Student: The target is the UPF0102 protein FHS79_001107 from Alphaproteobacteria, possibly just one domain of it: MPGRRQRAERRGRWAEAAAALYLQAKGYRILARRVRTRVGEVDIVARHGDTLVFVEVKLRSTLDSGHQALHPAARQRIDAAARVLTPRYLGACTTTRIDAVLIRPWGWPQHLIAAWRETGRWT

The starting antibody Fv is: VH: EVQLVQSGAEVKKPGESLKISCKGSGYDFTEYAIAWVRQMPGKGLEWMGMILPRYDSTRYSPSFQGQVTISADKSITTAYLQWSSLKASDTAMYYCARGMQTNYSGEQYWGQGTLVTVSS VL: DIVMTQTPLSSPVTLGQPASISCRSSQSLLNRDGDNLLSWLQQRPGQPPRLLIYKASSRASGVPDRFSGSGAGTDFTLKISRVEAEDVGVYYCMQTVQKPFTFGGGTKVEIK

The predicted pose of the binder on its target:
């Protein structure tokens, strides 16, 4: 049977695939997935209109209490990666954003727009 | 309300340096690119370049690459356009703008302009 | 760079009459999402530019419905159905499909 690490990796890959499909259904164009940098990996790089969006995907069970905002350390890591990746993916975009998508096995995904801001919103 | 307020008019001599400013307010300054646009006297508009302040990511039109420096100070929500050595041909009105590409909201904001006159 | 060509250079019109401004691009302005990334801007005398139309045909917030945009690919038109005194100024098309963003040379609308 697969080890705990292999199961976690497969669930993470499933969650990222589900998030990508969900974002595409909301009109996002997926530019890249699992993009690695020296400071970390970004799960999804997407475009929505003229906005370049860096997406953190979180997999949560139905039993999770659900801390829905990005943890400060995760925000710092993703922001550092976005700084490195922006020159490559910006194209004609004129703004950037960091979002989170929470994937639940037994529910609809939750999308936190502008997850790095205190005023981020769920949709 | 979103506002872009530019520094005042400048009268300079060739060879002098200059740094003009564009202060943004009423929005998260780090989230949106600020573009600089030149308008020479009696002429049309020219996109000079832009900066995305969160990451200090700049893009220059090839015509302006190496001729000016675009920068920003996030702590005071201000973008800058800078020359190390002005030429008489730099005489123009300079605008800052947010939302030059407005694909979905139709929102675009312009500063009032900064007239730069370079003459001996 | 994408070259943007406007005609006419000057459009004197009688108040209440229509005006039509043409913009042609050296390359298609259609992006991968199916949008034509062509904007129209108005610059009244002594003022900064103002967005009128984006994505070829969508009016920006607060823009009167007498302004309309049309076209696709490389050929675009701005129409003012009934010119008012406040419409005097210079009109620019601008592409934002690729950097550097580029403008047409402008069309001056003035009252006869």
């Amino acid at each position: 049977m697969p080890g705990r690490r292999q199961r976690a990796e497969r669930r993470g890959r499933w969650a990222e695939a589900a998030a990508a499909l969900y974002l595409q259904a909301k009109g996002y164009r997926i530019l890249a997935r699992r993009v690695r940098t020296r400071v970390g990996e970004v799960d999804i790089v997407a475009r929505h209109g003229d906005t370049l969006v860096f997406v953190e995907v979180k997999l949560r069970s139905t039993l999770d209490s659900g801390h829905q905002a990005l943890h400060p350390a995760a925000r710092q890591r993703i922001d550092a990666a976005a700084r490195v990746l922006t020159p490559r993916y910006l194209g004609a975009c004129t703004t950037t954003r960091i979002d989170a998508v929470l994937i639940r096995p037994w529910g609809w995904p939750q999308h936190l727009i502008a997850a790095w801001r205190e005023t981020g919103r769920w949709t | 309300e979103v506002q872009l307020v530019q520094s005042g008019a400048e009268v300079k001599k060739p060879g002098e340096s200059l740094k003009i400013s564009c202060k943004g307010s009423g929005y998260d300054f780090t989230e949106y690119a600020i573009a600089w646009v030149r308008q020479m006297p009696g002429k049309g508009l020219e996109w000079m370049g832009m900066i995305l302040p969160r990451y200090d990511s700049t893009r220059y039109s090839p015509s302006f690459q190496g001729q000016v420096t675009i920068s920003a100070d996030k702590s005071i929500t201000t973008a800058y356009l800078q020359w190390s050595s002005l030429k008489a041909s730099d005489t123009a009105m300079y605008y800052c703008a947010r939302g030059m590409q407005t694909n979905y909201s139709g929102e675009q904001y312009w500063g009032q302009g900064t007239l730069v006159t370079v003459s001996s | 760079d994408i070259v943007m060509t406007q005609t006419p250079l000057s459009s004197p019109v009688t108040l209440g009459q229509p005006a039509s401004i043409s913009c042609r691009s050296s390359q298609s302005l259609l992006n991968r999402d199916g949008d034509n990334l062509l904007s129209w801007l108005q610059q009244r005398p002594g003022q900064p530019p103002r967005l009128l139309i984006y994505k070829a045909s969508s009016r920006a917030s607060g823009v009167p419905d007498r302004f309309s945009g049309s076209g696709a690919g490389t050929d675009f038109t701005l129409k003012i159905s009934r010119v008012e005194a406040e419409d005097v100024g210079v009109y620019y098309c601008m592409q934002t499909v690729q950097k550097p963003f580029t403008f047409g040379g402008g069309t001056k609308v003035e009252i006869k």

With each chain numbered sequentially, where do the two meet?

Tutor: The structures and binding outcomes here are computational estimates, and none has been measured. Heavy-chain CDR-H2 lies against a helical stretch of the target, from D79 to L90, while CDR-H1 follows target T94 and T95 and reaches R117. CDR-H3 meets the target loop at G49 and D50. Light-chain CDR-L1 faces target R29 and R47, and CDR-L3 covers target G91 to T94.

Student: Light-chain R32 makes a backbone hydrogen bond to target R29. How does binding shift, if at all, with R to D at position 32?

Tutor: Predicted binding shifts sharply upward. Light-chain D32 keeps that bond, rests against target R29 and forms salt bridges with both R29 and R47. A negative side chain probably suits these two arginines much better than another positive one. This mutant becomes the best design so far.

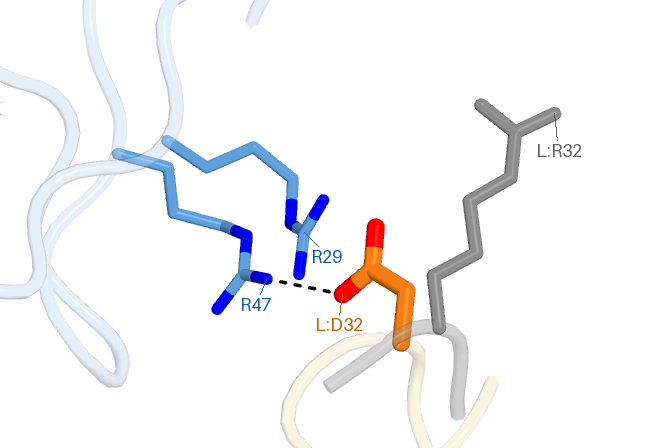
Light-chain R to D at position 32, with the old side chain gray, the new one orange, and target R29 and R47 blue. Each close-up shows one of several predicted models, with close polar atoms joined by dashes; the text follows the consensus of the predictions, so the two can differ.

Student: Heavy-chain Q101 touches target D50, and heavy-chain Y104 touches target G49 and D50. Which way does affinity move with Q to R at position 101 and Y to F at position 104?

Tutor: Predicted affinity stays put, so neither mutation is kept. The arginine forms a salt bridge with target D50 and touches A92, while the phenylalanine lies against target H48 and G49.

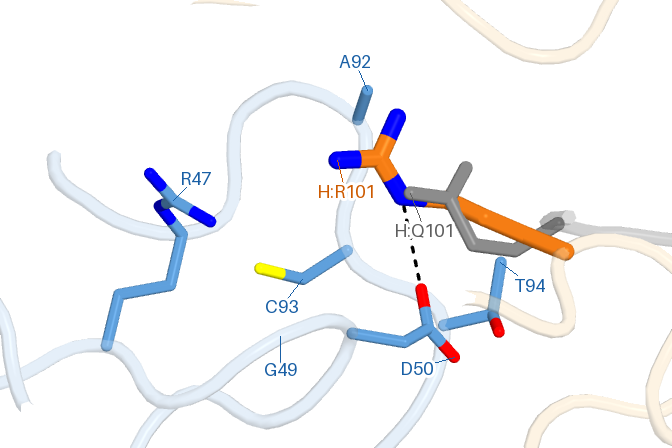
Heavy-chain Q to R at position 101, near target R47, D50 and A92.

Student: Take heavy-chain Q to R at position 101 alone, replacing the glutamine beside target D50. True or false: this mutant binds less tightly than the best design so far.

Tutor: False; modelled binding is roughly equal, and the mutant is set aside. The salt bridge to target D50 appears again, but the arginine also approaches target R47, whose like charge may offset the gain.

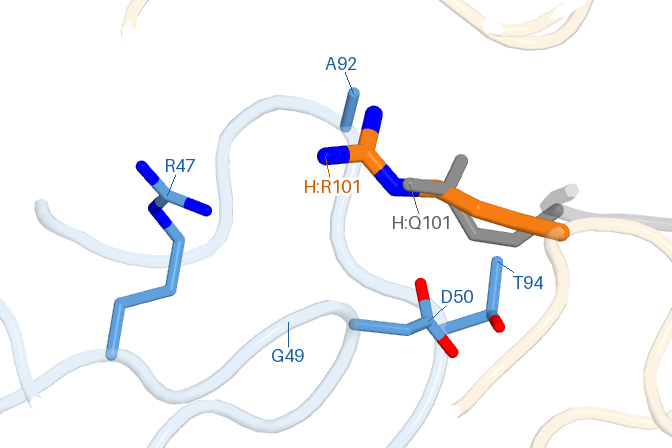
Heavy-chain Q to R at position 101, with target R47, G49 and D50.

Student: At the same two sites beside target G49 and D50, would I regret ordering heavy-chain Q to F at position 101 with Y to D at position 104?

Tutor: Probably; predicted binding gets worse. The phenylalanine touches target T94 instead of D50, and the aspartate finds no lasting partner. Losing hold of that loop may be the cost.

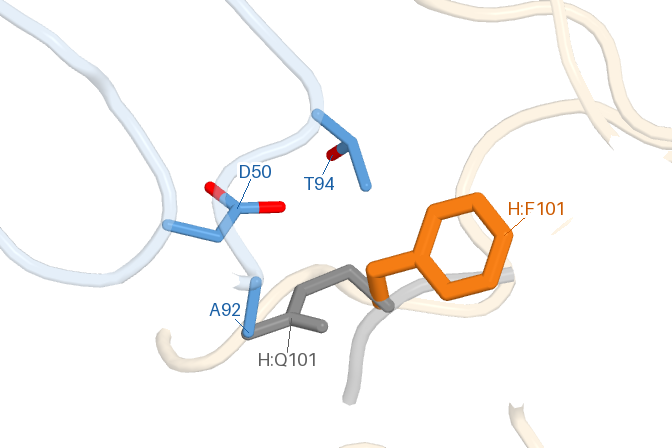
Heavy-chain Q to F at position 101, near target D50, A92 and T94.

Student: Heavy-chain L52 touches target T96, while heavy-chain R54 and R59 form backbone-mediated hydrogen bonds with target R83 and P87, respectively. What is the impact of L to I at position 52, R to S at position 54 and R to K at position 59?

Tutor: Computed binding strength falls steeply. The mutant cannot be placed reliably on the target, so there are no contacts to explain the loss or single out a mutation.

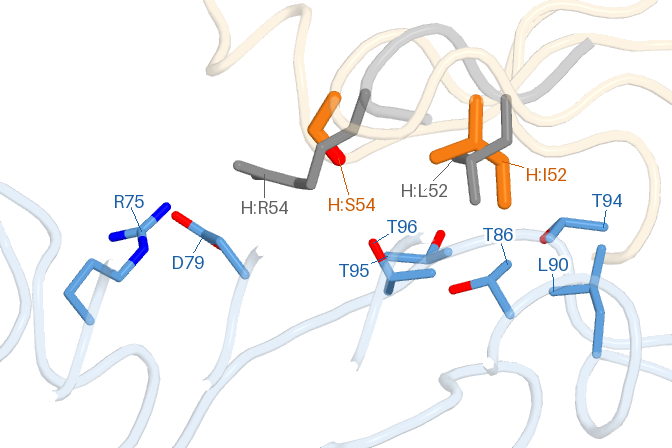
Heavy-chain L to I at position 52 and R to S at position 54, with target D79, T86 and T96.

Student: Heavy-chain S57 only grazes target T86, and heavy-chain Q101 still touches target D50. Would S to Y at position 57 with Q to R at position 101 bind better or worse than the best design so far?

Tutor: Better, by prediction, and both mutations are carried forward. The tyrosine lies against target P87 and L90, and the arginine pairs with target D50. Since the arginine alone makes little difference, the gain probably comes from the ring covering a nonpolar patch beyond serine's reach.

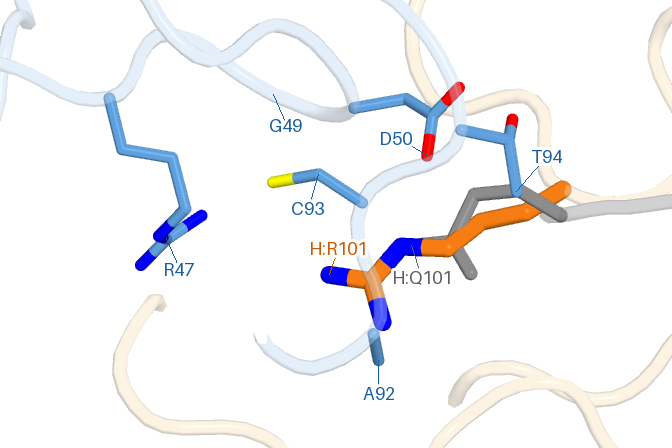
Heavy-chain Q to R at position 101, among target R47, D50, A92 and T94.

Student: Heavy-chain Y55 contacts target D79, A82, R83, T86 and T96, and heavy-chain Y104 touches target H48 and G49. Light-chain K99 hydrogen-bonds to the target backbone at G91 and C93. How does binding shift with heavy-chain Y to W at position 55 and Y to Q at position 104, plus light-chain K to P at position 99?

Tutor: It isn't expected to shift, and none is kept. Tryptophan covers the same patch and reaches target F54, glutamine still touches target G49, and proline loses the lysine's hydrogen bonds. Each may be tolerated, or gains and losses may cancel.

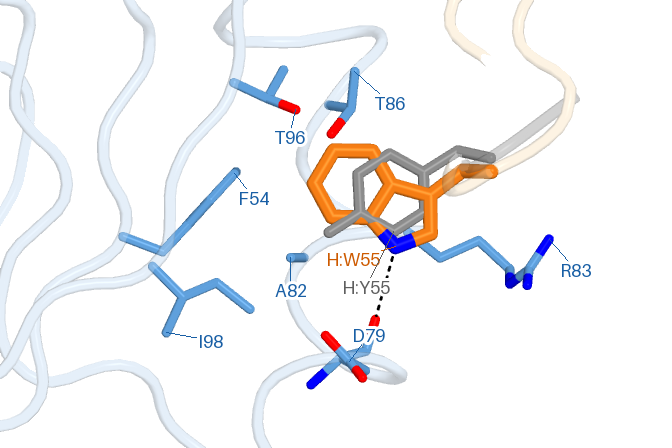
Heavy-chain Y to W at position 55, with target F54, A82, R83 and T86.

Student: Heavy-chain Y55 fills that patch, while its neighbour D56 just brushes target R83. Which direction does affinity move with Y to V at position 55 and D to F at position 56?

Tutor: Far downward, in the prediction. The phenylalanine rests on target R83, and the valine keeps target A82, R83 and T86 but loses D79 and T96. Heavy-chain D28 also loses a salt bridge to target R117. Valine is plausibly too small here, though either mutation could contribute.

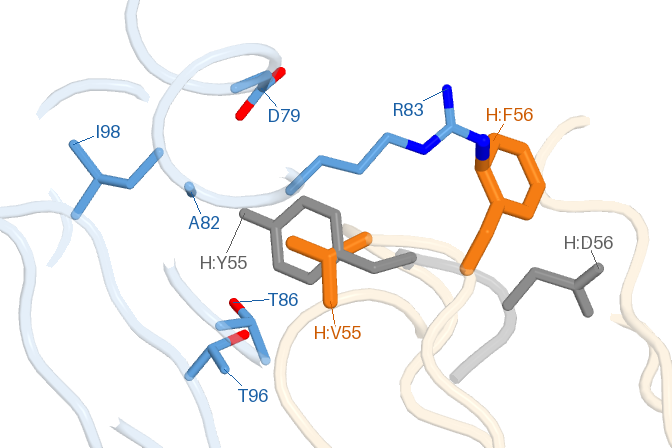
Heavy-chain Y to V at position 55 and D to F at position 56, near target D79, R83 and T96.

Student: Heavy-chain N103 hydrogen-bonds to the backbone of target G49, and heavy-chain Y104 touches target H48 and G49. True or false: N to T at position 103 with Y to D at position 104 loosens binding.

Tutor: False; computed binding is about equal, so the design stays as it is. The threonine hydrogen-bonds to target D50, perhaps balancing the aspartate's like charge beside that residue.

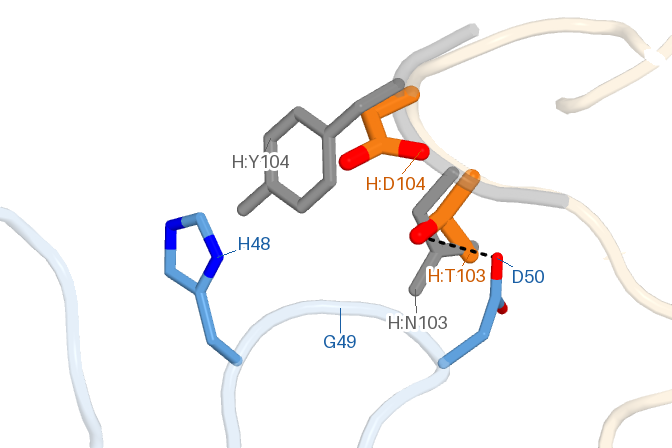
Heavy-chain N to T at position 103 and Y to D at position 104, with target H48, G49 and D50.

Student: Heavy-chain Y32 touches target T95, heavy-chain R54 pairs with target D79 close to R75, and heavy-chain Y104 meets target H48 and G49. Would I regret ordering Y to T at position 32, R to V at position 54 and Y to F at position 104?

Tutor: No, predicted binding improves, and all three join the best design so far. The threonine only skims target T94 and T95, the valine's backbone hydrogen-bonds to target R83, and the phenylalanine keeps the old contacts. Heavy-chain E31 also settles against target T96. Relieving repulsion from target R75 may outweigh the lost salt bridge, but no single mutation can be credited.

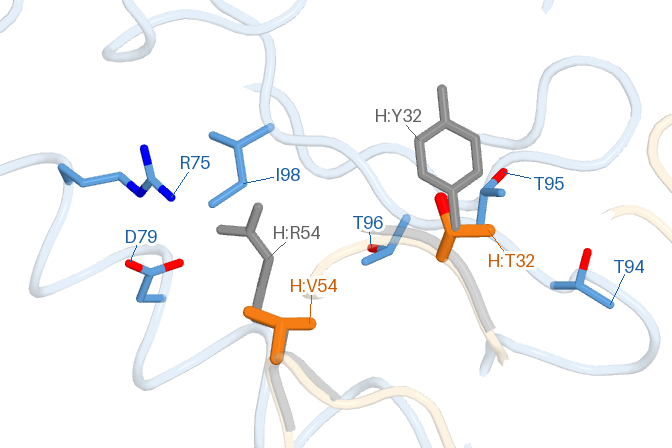
Heavy-chain R to V at position 54 and Y to T at position 32, near target R75, D79 and T95.

Student: Heavy-chain M100 has no lasting contact, heavy-chain F104 touches target H48 and G49, and light-chain K99 bonds to target G91 and C93. Identify the impact of heavy-chain M to P at position 100 and F to D at position 104, plus light-chain K to L at position 99.

Tutor: Modelled binding strength is essentially unaffected, and none is adopted. All three new residues make only glancing contact, which leaves unexplained why the lost interactions cost so little.

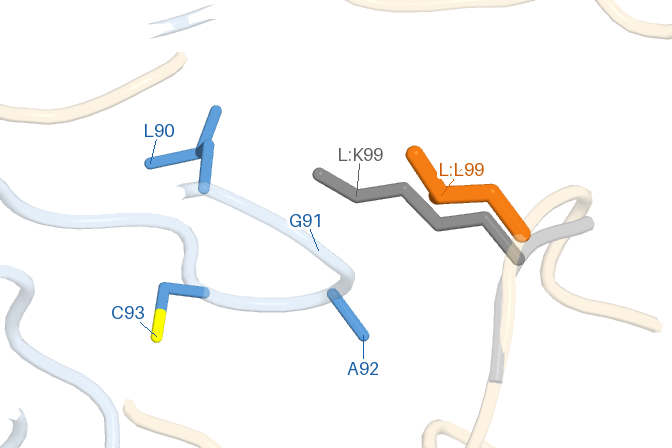
Light-chain K to L at position 99, beside target G91, A92 and C93.

Student: Heavy-chain T32 skims target T94 and T95, and light-chain D33 pairs with target R47. Is binding better or worse with heavy-chain T to Q at position 32 and light-chain D to E at position 33?

Tutor: Neither; it is predicted to be about the same, so the best design so far stands. Glutamine remains peripheral, and glutamate preserves the salt bridge, suggesting that either acid serves.

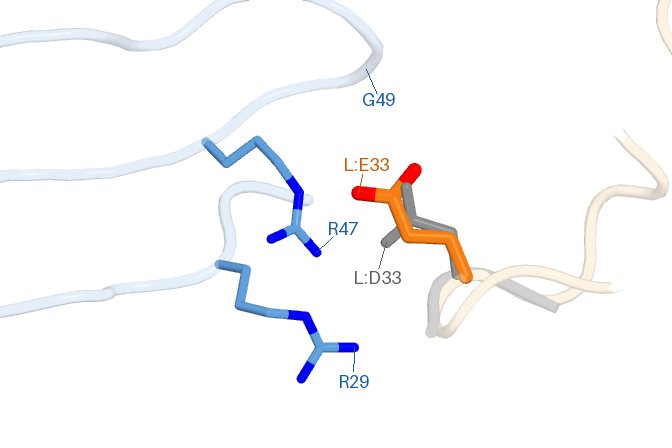
Light-chain D to E at position 33, with target R29 and R47.

Student: Heavy-chain E31 pairs its backbone with target T96 and its charge with target R117. Light-chain V97 grazes target A92. How does binding shift with heavy-chain E to Y at position 31 and light-chain V to L at position 97?

Tutor: The computed shift is downward. The leucine still hardly reaches target A92. The tyrosine keeps the backbone bond and leans on target R117 without a salt bridge, while heavy-chain Y55 loses contact with target T96. These losses may together explain the decline.

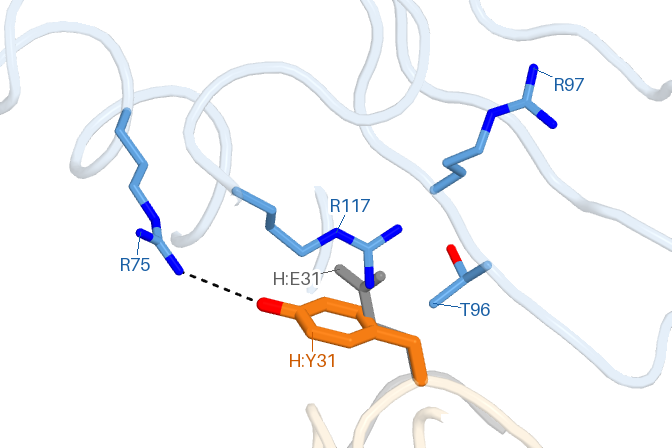
Heavy-chain E to Y at position 31, near target T96 and R117.

Student: Heavy-chain Y55 covers target A82, R83, T86 and T96, heavy-chain R101 pairs with target D50, and light-chain D33 with target R47. Where does affinity move with heavy-chain Y to W at position 55 and R to V at position 101, plus light-chain D to Q at position 33?

Tutor: Predicted affinity moves steeply downward. Tryptophan retains the patch and valine touches target D50, A92 and T94, but both salt bridges disappear. Tryptophan is tolerated in another mutant, and arginine at heavy-chain 101 adds little alone, so the missing light-chain charge is a plausible, unproven cause.

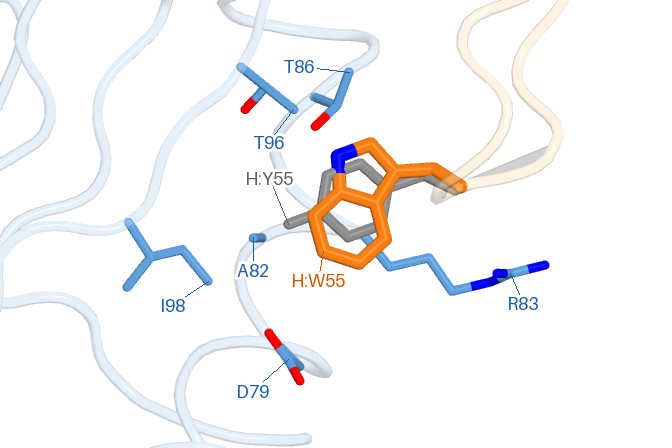
Heavy-chain Y to W at position 55, among target D79, R83, T86 and T96.

Student: Heavy-chain E31 holds target T96 and R117, and heavy-chain T102 brushes target D50. True or false: E to H at position 31 with T to Y at position 102 binds less tightly than the best design so far.

Tutor: False; expected binding is roughly equal, and neither is kept. Histidine retains the backbone bond and hydrogen-bonds to target R117, while tyrosine touches target G49. These contacts may compensate for the salt bridges lost at heavy-chain 31 and light-chain D32.

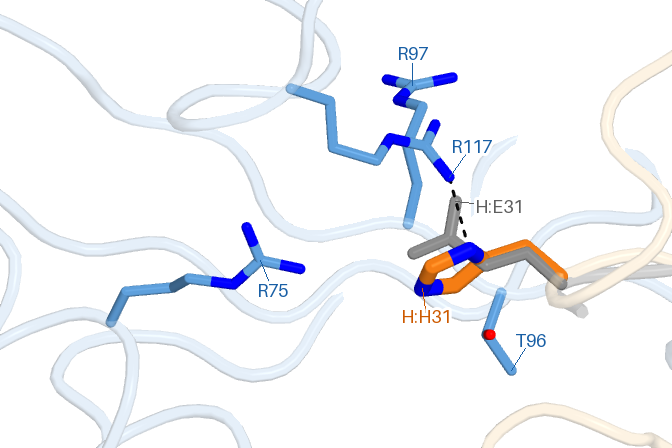
Heavy-chain E to H at position 31, with target T96 and R117.

Student: Which design comes out best overall?

Tutor: This one, with a confidently modelled interface and far better predicted binding than the start: VH: EVQLVQSGAEVKKPGESLKISCKGSGYDFTETAIAWVRQMPGKGLEWMGMILPVYDYTRYSPSFQGQVTISADKSITTAYLQWSSLKASDTAMYYCARGMRTNFSGEQYWGQGTLVTVSS VL: DIVMTQTPLSSPVTLGQPASISCRSSQSLLNDDGDNLLSWLQQRPGQPPRLLIYKASSRASGVPDRFSGSGAGTDFTLKISRVEAEDVGVYYCMQTVQKPFTFGGGTKVEIK

It carries light-chain D32 and heavy-chain T32, V54, Y57, R101 and F104.

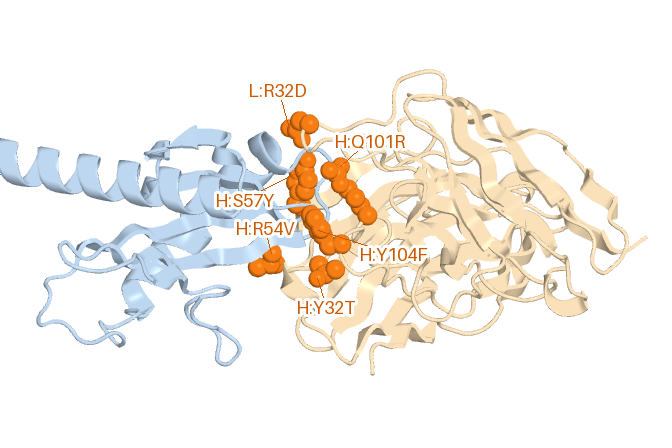
The whole final complex, with the target pale blue, the binder pale orange, and side chains that differ from the start as orange spheres.

Student: What does this target want from a binder?

Tutor: Most clearly, the predictions favor acidic side chains facing target R29 and R47, at light-chain 32 and probably 33. They favor a large aromatic at heavy-chain 55 against target A82, R83 and T86, and tyrosine at heavy-chain 57 over target P87 and L90. Heavy-chain 31 and 33 pair backbones with target T96 and T94, with glutamate or histidine at 31 offering target R117 a polar partner. Heavy-chain 104 and light-chain 99 look more forgiving.

The predictions argue against arginine at light-chain 32. Less certainly, because the mutations come in groups, they discourage removing the charge at light-chain 33, shrinking heavy-chain 55, or pulling CDR-H3 away from target G49 and D50.